# Notebook: fitting a nanobody to a charged and greasy face of VapC

The target was Ribonuclease VapC from Saprospirales, possibly a single domain of it. VapC proteins are best known as the toxin halves of bacterial toxin-antitoxin pairs. The binder was a nanobody, numbered sequentially along the chain as shown. Structures and binding verdicts alike were computed here; nothing was measured at the bench.

Target sequence: MKRIVLDTNAYAALTKGEIAIKGVIENADQVILPVFVLAELLFGFKNGSQEQANTVLLDNFIQLPGVSVYHSTNETAQIYADLAFELKQIGKPTPSNDIWIAACAIETGSVIITYDRHFLNIAKARIWQELR

Starting nanobody: QVQLQESGGGLVQAGGSLRLSCAASGSVRSINVMDWDRQAPGKQRELVATIFRDGSTNYADSVKGRFTISRDNAKNTVYLQMNSLKPEDTAVYYCNAVIWSSSGPVGEYWGQGTQVTVSS

Predicted structure:
């Protein structure tokens, strides 16, 4: 895959050494962390006992070649609004951060790497085949 | 509806510079991502540089510090400034873009490629 977006649980799987995630990341040309994933990770680190170590590990990951944080744009907000409206219309309430993450992935033409099945309700999103 | 056209390739001496252009035409609302890839004879295609709509950039290690990707949104054009060129930079360079078209969804588009040859 040329470009992937990592969800929070996908990054967590990587740090635990899960082979499938490692393979997907190693075969991608670009790995994108939406700023909303960064926010969830940093919040989770503050709730744990290893905040400094986990922050250093994440910083090292972001500095790897082909890895970047996507800060989002006004176009992300338009895609978010469309997705949120569509999900409401079909009666599939979805956490707002998941909708932001999907909007970032659609905006950048990326495949979403996640274990969260909520993303399967988003017809416009490209989702990691292993989740299906 | 949307087409990408590369230009600016050619023959250059080692240590020289070239500037590649990739112009998007047709029903373009926004260029969300623009990549430059390259493929040398007998090698796999390699991602060289990326510019995102939020202004962030990414570079392959082999070109970092020598190449600069930039964009001109008024012209729907993305540039690759290639400085300090080496014979190993010889390849066909392709532009690839993720574009939000005026009439449809976000889509992915490819150019035809432009040859860069760096002589020693």
């Amino acid at each position: 895959m040329k470009r992937i977006v990592l969800d929070t649980n996908a990054y967590a799987a990587l740090t635990k050494g899960e082979i499938a995630i490692k393979g997907v990341i190693e075969n991608a040309d670009q790995v994108i962390l939406p700023v909303f994933v960064l926010a969830e990770l940093l919040f989770g680190f503050k709730n744990g006992s290893q905040e400094q170590a986990n922050t250093v590990l994440l910083d090292n990951f972001i500095q790897l070649p082909g890895v970047s944080v996507y800060h989002s744009t006004n176009e992300t907000a338009q895609i978010y609004a469309d997705l949120a409206f569509e999900l409401k219309q079909i009666g599939k309430p979805t956490p707002s951060n998941d909708i932001w993450i999907a909007a970032c992935a659609i905006e950048t033409g990326s495949v979403i790497i996640t274990y969260d099945r909520h993303f399967l309700n988003i017809a416009k999103a490209r989702i990691w085949q292993e989740l299906r | 509806q949307v087409q990408l056209q590369e230009s600016g390739g050619g023959l250059v001496q080692a240590g020289g510079s070239l500037r590649l252009s990739c112009a998007a035409s047709g029903s373009v609302r926004s260029i969300n991502v623009m990549d430059w890839d390259r493929q040398a004879p007998g090698k796999q295609r390699e991602l060289v540089a990326t510019i995102f709509r939020d202004g962030s950039t990414n570079y392959a290690d082999s070109v970092k510090g020598r190449f600069t990707i930039s964009r001109d949104n008024a012209k729907n054009t993305v540039y690759l400034q290639m400085n300090s060129l080496k014979p190993e930079d010889t390849a066909v360079y392709y532009c690839n873009a993720v574009i939000w078209s005026s009439s449809g969804p976000v889509g992915e588009y490819w150019g035809q490629g432009t040859q860069v040859t760096v002589s020693s």

The site poses a mixed chemical problem. Target Lys2 and Arg3 bring positive charge, while Glu75, Asp82 and Glu107 bring negative charge. Between them lie greasy or aromatic side chains such as Ile32, Tyr70, Ile79 and Ile106. A binder has to match each charge with its opposite and still cover the greasy parts. The starting nanobody set Asp35 against Lys2 and Arg3, Phe52 against Ile32 and Tyr70, Arg53 against Glu75, and Trp100 against Glu75, Gln78 and Ile79.

## CDR1 over Arg3, Glu107 and Thr108

The first variant combined V33L in CDR1 with V106Y in CDR3. In the starting design, which served as the first template, Val33 packed against target Arg3 and Thr108, and Val106 made only light contact with Ile106. Together the swaps were predicted to impair binding severely, so the template stood. The model gave no dependable placement for the variant, and its new contacts cannot be read. Both swaps added bulk, which may have been hard to fit.

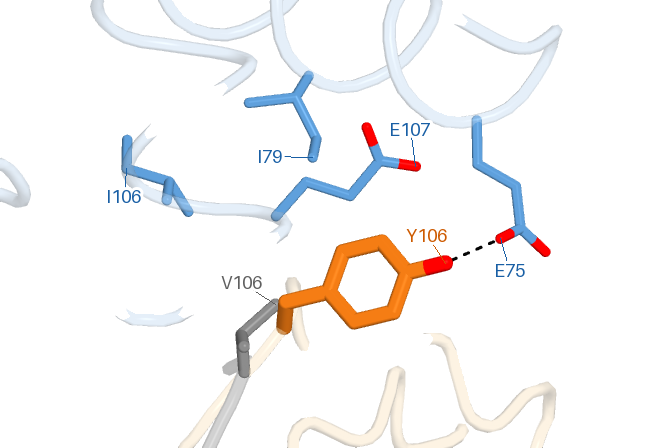
Close-up of V106Y, with the old side chain in gray, the new one in orange and target residues Glu75, Ile79, Ile106 and Glu107 in blue. These views use one predicted model apiece and draw its polar contacts as dashes; only those that persist from model to model count as bonds in the text.

Next came V33Y with N58H. Val33 still lay on target Arg3 and Thr108, while Asn58, in CDR2, packed on Gly66. Again binding was predicted to be strongly impaired, and the template was kept. No trustworthy pose emerged to show where either new ring went. Both replacements were larger than the originals, so crowding is a reasonable suspicion, though the pair cannot be separated.

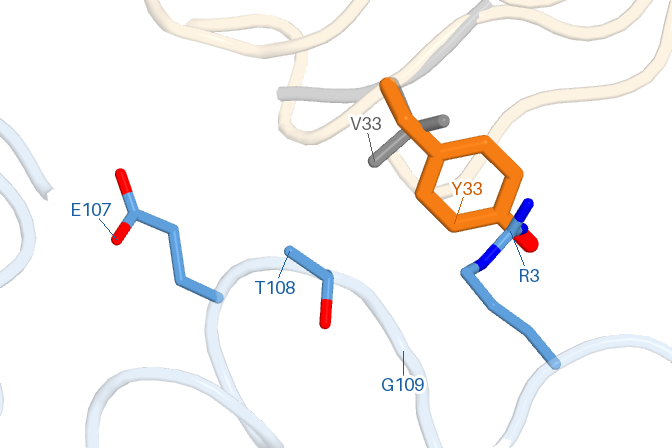
Close-up of V33Y, laid onto the earlier design's pose, with target residues Arg3, Glu107, Thr108 and Gly109.

The third variant joined N32L to D35E, both in CDR1. Asn32 packed on target Glu107 and hydrogen-bonded to its backbone; Asp35 formed salt bridges with Lys2 and Arg3. The computed verdict was a large loss of binding, leaving the template unchanged. The new side chains could not be placed with confidence. Leucine cannot hydrogen-bond through its side chain, which may have mattered at 32. Glutamate kept the negative charge at 35 but was longer, so charge alone may not be enough there.

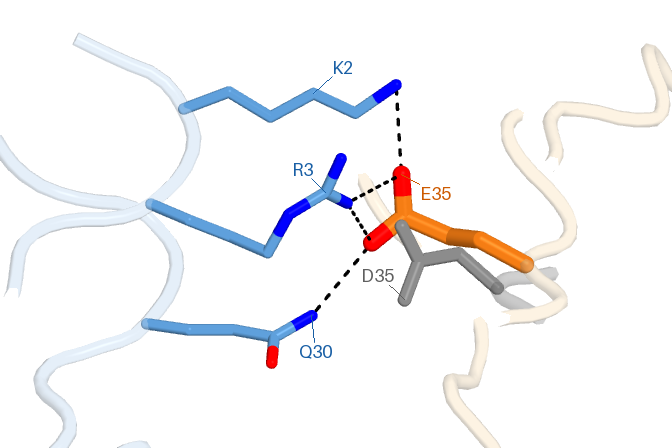
Close-up of D35E, with target residues Lys2, Arg3 and Gln30.

## The CDR2 tip by Tyr70, His71 and Glu75

Attention moved to neighboring residues in CDR2, with R53N and D54N made together. Arg53 packed on target Thr73 and Glu75 and formed a salt bridge with Glu75. Asp54 packed on Tyr70 and His71 and hydrogen-bonded to the backbone of His71. This pair was predicted to improve binding, and both swaps entered the template. Asn53 now hydrogen-bonded to Glu75, while Asn54 kept the hydrogen bond to the His71 backbone and its packing on Tyr70. Elsewhere, binder Leu47 gained packing on Lys2, Val33 lost its contact with Arg3, and Asp61 lost Pro65. The contacts do not explain the gain, since a salt bridge was given up for a hydrogen bond.

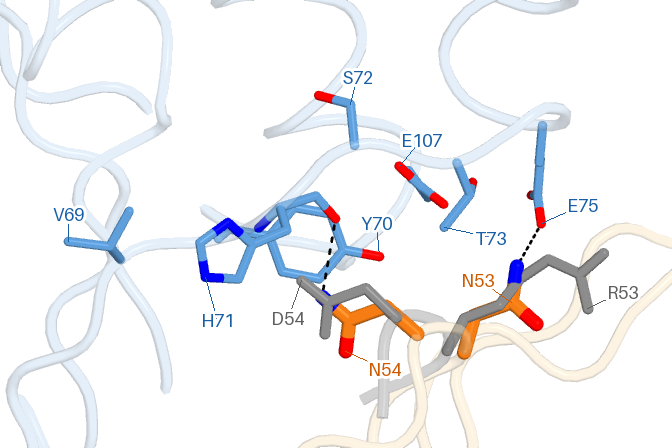
Close-up of R53N and D54N, with target residues Val69, Tyr70, His71, Ser72, Thr73, Glu75 and Glu107.

## CDR1 and CDR3 beside Glu75 and Asp82

V33T was then paired with W100R. Val33 now packed on target Thr108 alone, and Trp100, in CDR3, covered Glu75, Gln78 and Ile79. Against the updated template, the combination was predicted to improve binding, and both swaps were carried forward. Thr33 kept its packing on Thr108 and added a hydrogen bond to the backbone of Glu107. Arg100 still packed on Glu75 and Gln78, and formed salt bridges with Glu75 and Asp82. A positive charge suits that acidic pair, which probably helped, but the variant does not show how much each swap contributed. Nearby, Asn53 exchanged its hydrogen bond to Glu75 for ones to Thr73 and Glu107.

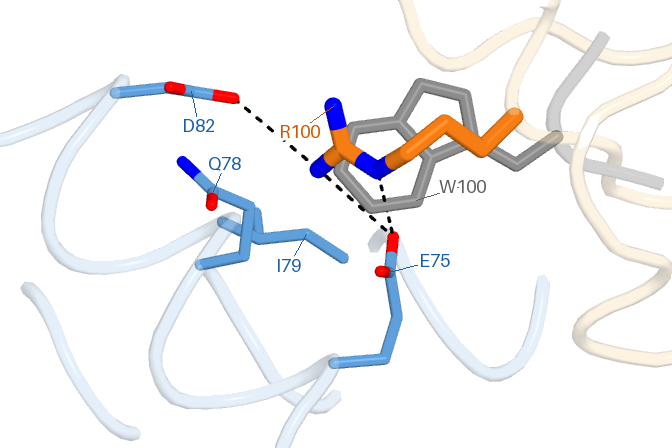
Close-up of W100R, with target residues Glu75, Gln78, Ile79 and Asp82.

## Phe52 and its surroundings

F52D and N54I altered CDR2 together. Phe52 packed on target Arg3, Ile32, Tyr70 and Thr108; Asn54 packed on Tyr70 and held the backbone of His71 by a hydrogen bond. Predicted binding fell sharply, and the template stayed as it was. No reliable arrangement was available for the new residues. Aspartate puts charge where an aromatic ring had met greasy neighbors, and isoleucine cannot make the hydrogen bond that asparagine made. Either change could plausibly have hurt.

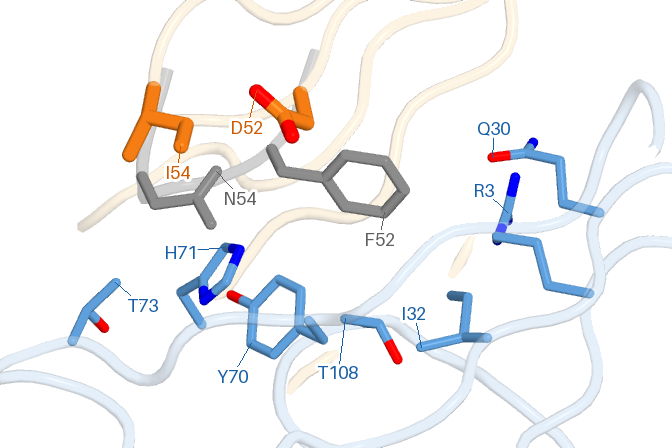
Close-up of F52D and N54I, with target residues Arg3, Gln30, Ile32, Tyr70, His71, Thr73 and Thr108.

The following variant carried D35W and V98K. Asp35 formed salt bridges with target Lys2 and Arg3 and also packed on Lys2, while Val98, in CDR3, lay lightly against Ile106, Glu107, Thr108 and Gly109. The swaps were predicted to impair binding by a wide margin, and neither was adopted. Their contacts could not be resolved with confidence. Tryptophan has no negative charge to offer Lys2 and Arg3, a likely part of the loss; the effect of lysine at 98 remains unclear.

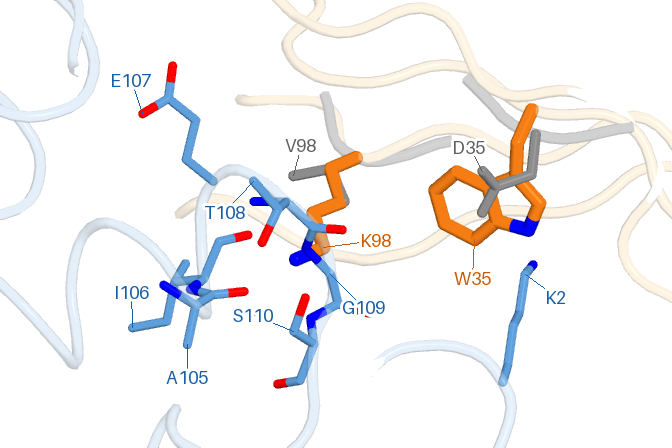
Close-up of D35W and V98K, laid onto the earlier design's pose, with target residues Lys2, Ala105, Ile106, Glu107, Thr108, Gly109 and Ser110.

N32D was tried alongside F52H. In the template, Asn32 hydrogen-bonded to target Glu75 and packed on Glu75 and Glu107, and Phe52 kept its place over Arg3, Ile32, Tyr70 and Thr108. A severe loss of binding was predicted for the pair, so the template remained. The modelled complex was too uncertain to assign new contacts. At 32, aspartate would bring a negative charge close to target glutamates, and repulsion is the simplest inference.

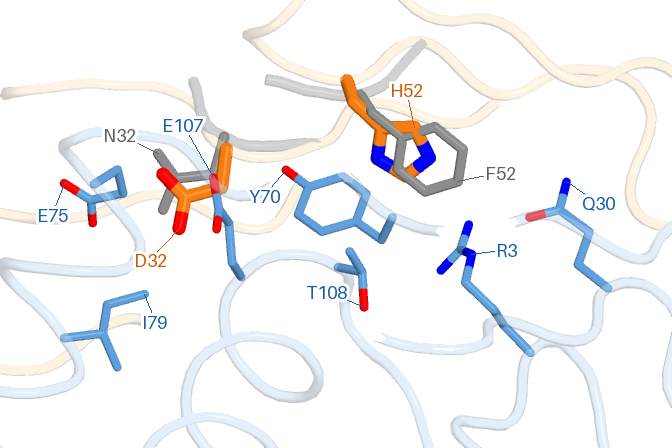
Close-up of N32D and F52H, laid onto the earlier design's pose, with target residues Arg3, Gln30, Tyr70, Glu75, Ile79, Glu107 and Thr108.

In another variant, F52E accompanied R100N. Phe52 had the same packing as before; Arg100 packed on target Glu75 and Gln78 and formed salt bridges with Glu75 and Asp82. Binding was predicted to be greatly impaired, and the swaps were dropped. Where the new side chains settled could not be told. The variant lost greasy cover at 52 and positive charge at 100, and both losses fit the poor result.

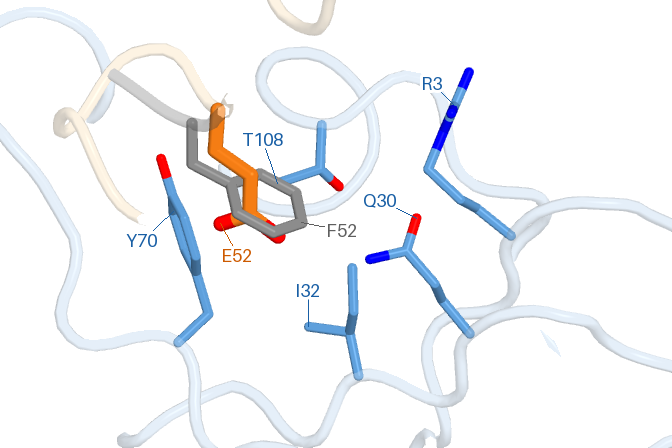
Close-up of F52E, with target residues Arg3, Gln30, Ile32, Tyr70 and Thr108.

F52Y and R100Y put a tyrosine at each of the same positions. The residues they replaced were again Phe52, over target Arg3, Ile32, Tyr70 and Thr108, and Arg100, paired with Glu75 and Asp82. The prediction was again a large impairment, with no change to the template. This time the pose could be read. Tyr52 kept packing on Ile32, Tyr70 and Thr108 and gained a hydrogen bond to Gln30, but lost Arg3. Tyr100 packed on Ile79 and Ile106 and hydrogen-bonded to Asp82, while Asn32 lost its contacts with Glu75. With so much of the packing at 52 retained, the missing positive charge at 100 is a likely contributor, though not an isolated one.

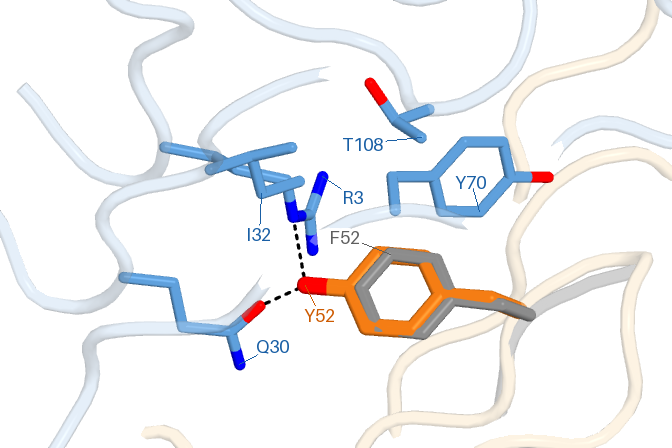
Close-up of F52Y, with target residues Arg3, Gln30, Ile32, Tyr70 and Thr108.

## Polar anchors and the reach of CDR3

N54A and N96G each replaced an asparagine with something smaller. Asn54 packed on target Tyr70 and hydrogen-bonded to the backbone of His71; Asn96, in CDR3, hydrogen-bonded to Lys2. Binding was predicted to suffer heavily, and the template was retained. The model offered no firm view of the altered interface. Neither alanine nor glycine has a side chain able to form the old hydrogen bonds, which may explain the loss.

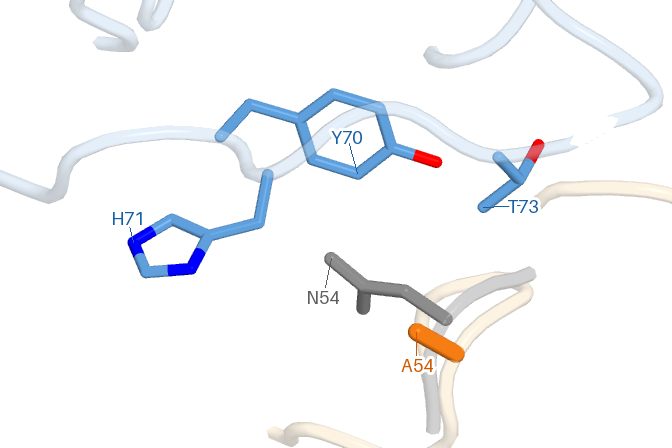
Close-up of N54A, laid onto the earlier design's pose, with target residues Tyr70, His71 and Thr73.

N32G was combined with V98L. Asn32 hydrogen-bonded to target Glu75 and packed on Glu75 and Glu107, while Val98 touched Ile106, Glu107, Thr108 and Gly109 only lightly. Together they were predicted to impair binding strongly, so neither was kept. Gly32 held no lasting contact with the target, and Leu98 made the same light contacts as valine. Arg100 also lost its packing on Glu75 and Gln78 and its salt bridge with Asp82. The missing polar side chain at 32 is the likelier cause, since contacts at 98 hardly changed.

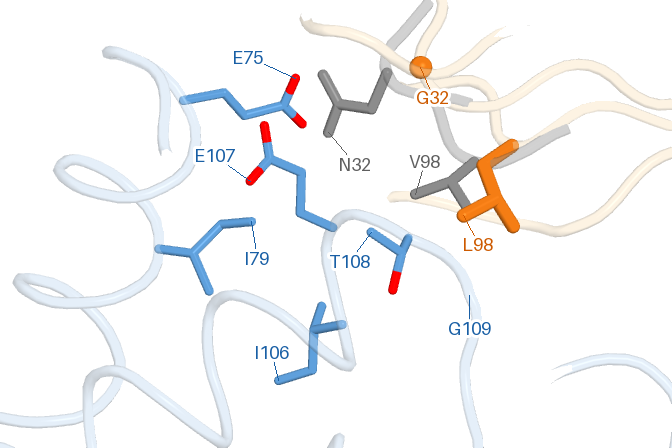
Close-up of N32G and V98L, with target residues Glu75, Ile79, Ile106, Glu107, Thr108 and Gly109.

The next pair was N53L, in CDR2, and E108D, in CDR3. Asn53 packed on target Thr73 and hydrogen-bonded to Thr73 and Glu107; Glu108 formed a salt bridge with Arg126. Predicted binding was essentially unchanged, and the template was left alone. Leu53 packed on Thr73 and Glu75 without the hydrogen bonds, and Asp108 had no steady partner on the target. Aspartate is shorter than glutamate, which may be why Arg126 was lost. The contacts do not say why these losses cost so little.

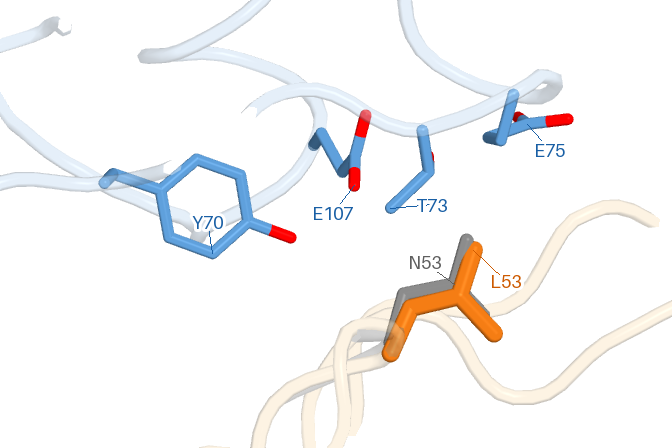
Close-up of N53L, with target residues Tyr70, Thr73, Glu75 and Glu107.

## The outer edge of CDR2 by Gln30

S56N and N58G changed the far side of CDR2. Ser56 had no steady contact with the target, and Asn58 packed on target Gln30. The pair was predicted to improve binding, and both swaps joined the template. Asn56 came lightly against Val69 and His71, whereas Gly58 kept only a faint touch on Gln30. Such modest contacts do not account for the gain, and the two swaps were never separated.

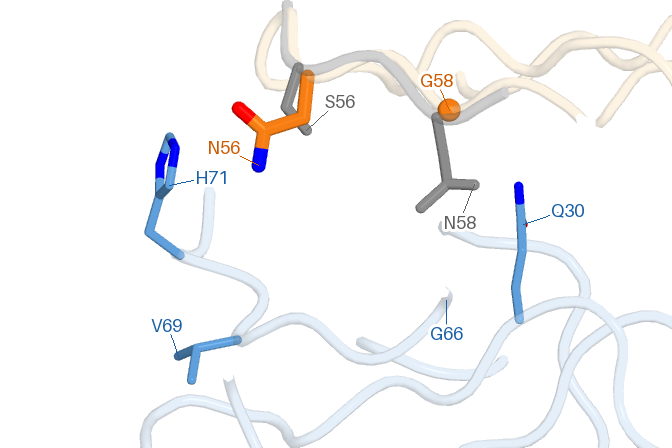
Close-up of S56N and N58G, with target residues Gln30, Gly66, Val69 and His71.

## Between CDR2 and CDR3

F52G was paired with N96L. Phe52 covered target Arg3, Ile32, Tyr70 and Thr108, and Asn96 hydrogen-bonded to Lys2. A major loss of binding was predicted, and the template did not change. No clear pose was obtained for the variant. Glycine has no side chain to cover the greasy patch, and leucine cannot replace the hydrogen bond to Lys2; both probably counted against it.

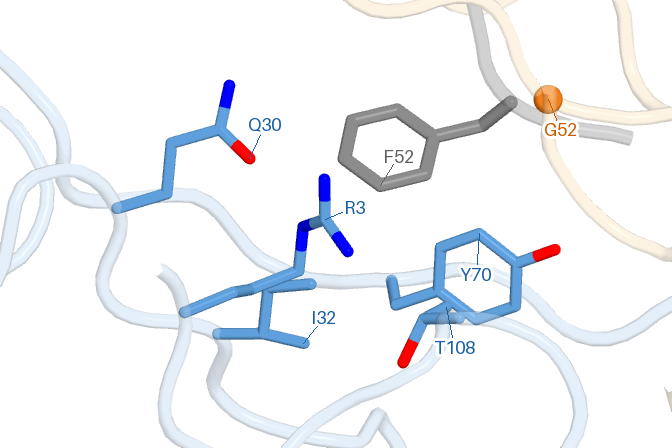
Close-up of F52G, laid onto the earlier design's pose, with target residues Arg3, Gln30, Ile32, Tyr70 and Thr108.

G58L and R100K were tested together. Gly58 only brushed target Gln30, while Arg100 packed on Glu75 and Gln78 and formed salt bridges with Glu75 and Asp82. The outcome was a strong predicted impairment, so the swaps were set aside. Leu58 did gain packing, on Gln30, Gly66 and Ser68. Lys100, however, was left with a slight touch on Glu75 and no salt bridge, and Asn32 lost its hydrogen bond to Glu75. Lysine is also positive, so the loss seems to reflect poorer contact with the acidic pair rather than a missing charge.

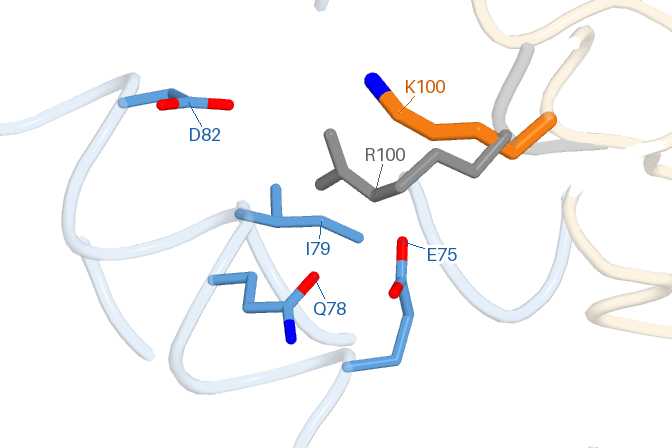
Close-up of R100K, with target residues Glu75, Gln78, Ile79 and Asp82.

T50V and V98F touched CDR2 and CDR3 together. Thr50 hydrogen-bonded to target Arg3 and Gln30, and Val98 packed on Glu107. This variant, too, was predicted to impair binding severely, and the template held. Val50 packed on Gln30 but made no hydrogen bond, and Phe98 packed on Gly109 instead of Glu107. Binder Pro105 and Val106 picked up packing on Lys124 and Ile106. Valine's side chain cannot hydrogen-bond, a probable part of the loss, though the phenylalanine may have added to it.

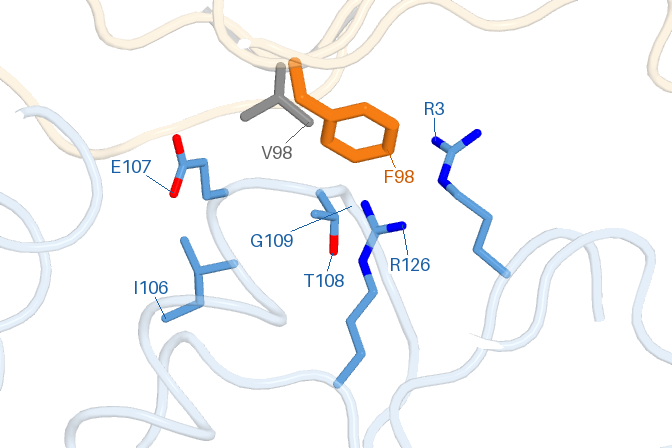
Close-up of V98F, with target residues Arg3, Ile106, Glu107, Thr108, Gly109 and Arg126.

## The finished interface

The best design overall was the template as it stood after S56N and N58G. It carried V33T, R53N, D54N, S56N, N58G and W100R, and was predicted to bind far better than the starting nanobody, with a confidently modelled interface.

Final nanobody: QVQLQESGGGLVQAGGSLRLSCAASGSVRSINTMDWDRQAPGKQRELVATIFNNGNTGYADSVKGRFTISRDNAKNTVYLQMNSLKPEDTAVYYCNAVIRSSSGPVGEYWGQGTQVTVSS

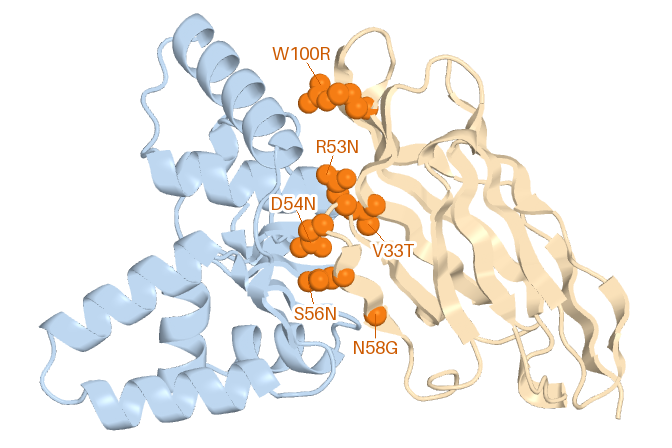
The whole final complex, with the target in pale blue, the binder in pale orange and the side chains that differ from the start as orange spheres.

## What this target wants from a binder

The predictions favor a binder that answers each charged patch with its opposite. Near target Lys2 and Arg3, that means a negative side chain at 35. Aspartate was kept throughout, and neither the longer glutamate nor the uncharged tryptophan came through, though each arrived with a partner swap. Near Glu75 and Asp82, arginine at 100 was favored. Asparagine, tyrosine and lysine there all appeared in variants with large predicted losses, so positive charge seems useful but not sufficient.

Position 52 calls for a greasy aromatic, and phenylalanine is the safest choice. Aspartate, glutamate, histidine, glycine and even tyrosine all appeared in poorer variants, always with a second swap. Around it, small polar side chains seem to serve as anchors: asparagine at 32, 54 and 96, and threonine at 33 and 50. Greasy replacements at these positions are best avoided, as is a negative charge at 32, close to target glutamates.

Other positions gave looser guidance. Position 53 accepted leucine in a variant with unchanged predicted binding, so its hydrogen bonds may be dispensable. Glycine at 58 was part of an improvement, while histidine and leucine there were not, which argues mildly against bulk. Valine at 98 outlasted lysine, leucine and phenylalanine, but none of these was tested alone. Because the swaps were made in pairs, single changes would be needed to settle how much each position contributes, and only experiment could show whether the design binds at all.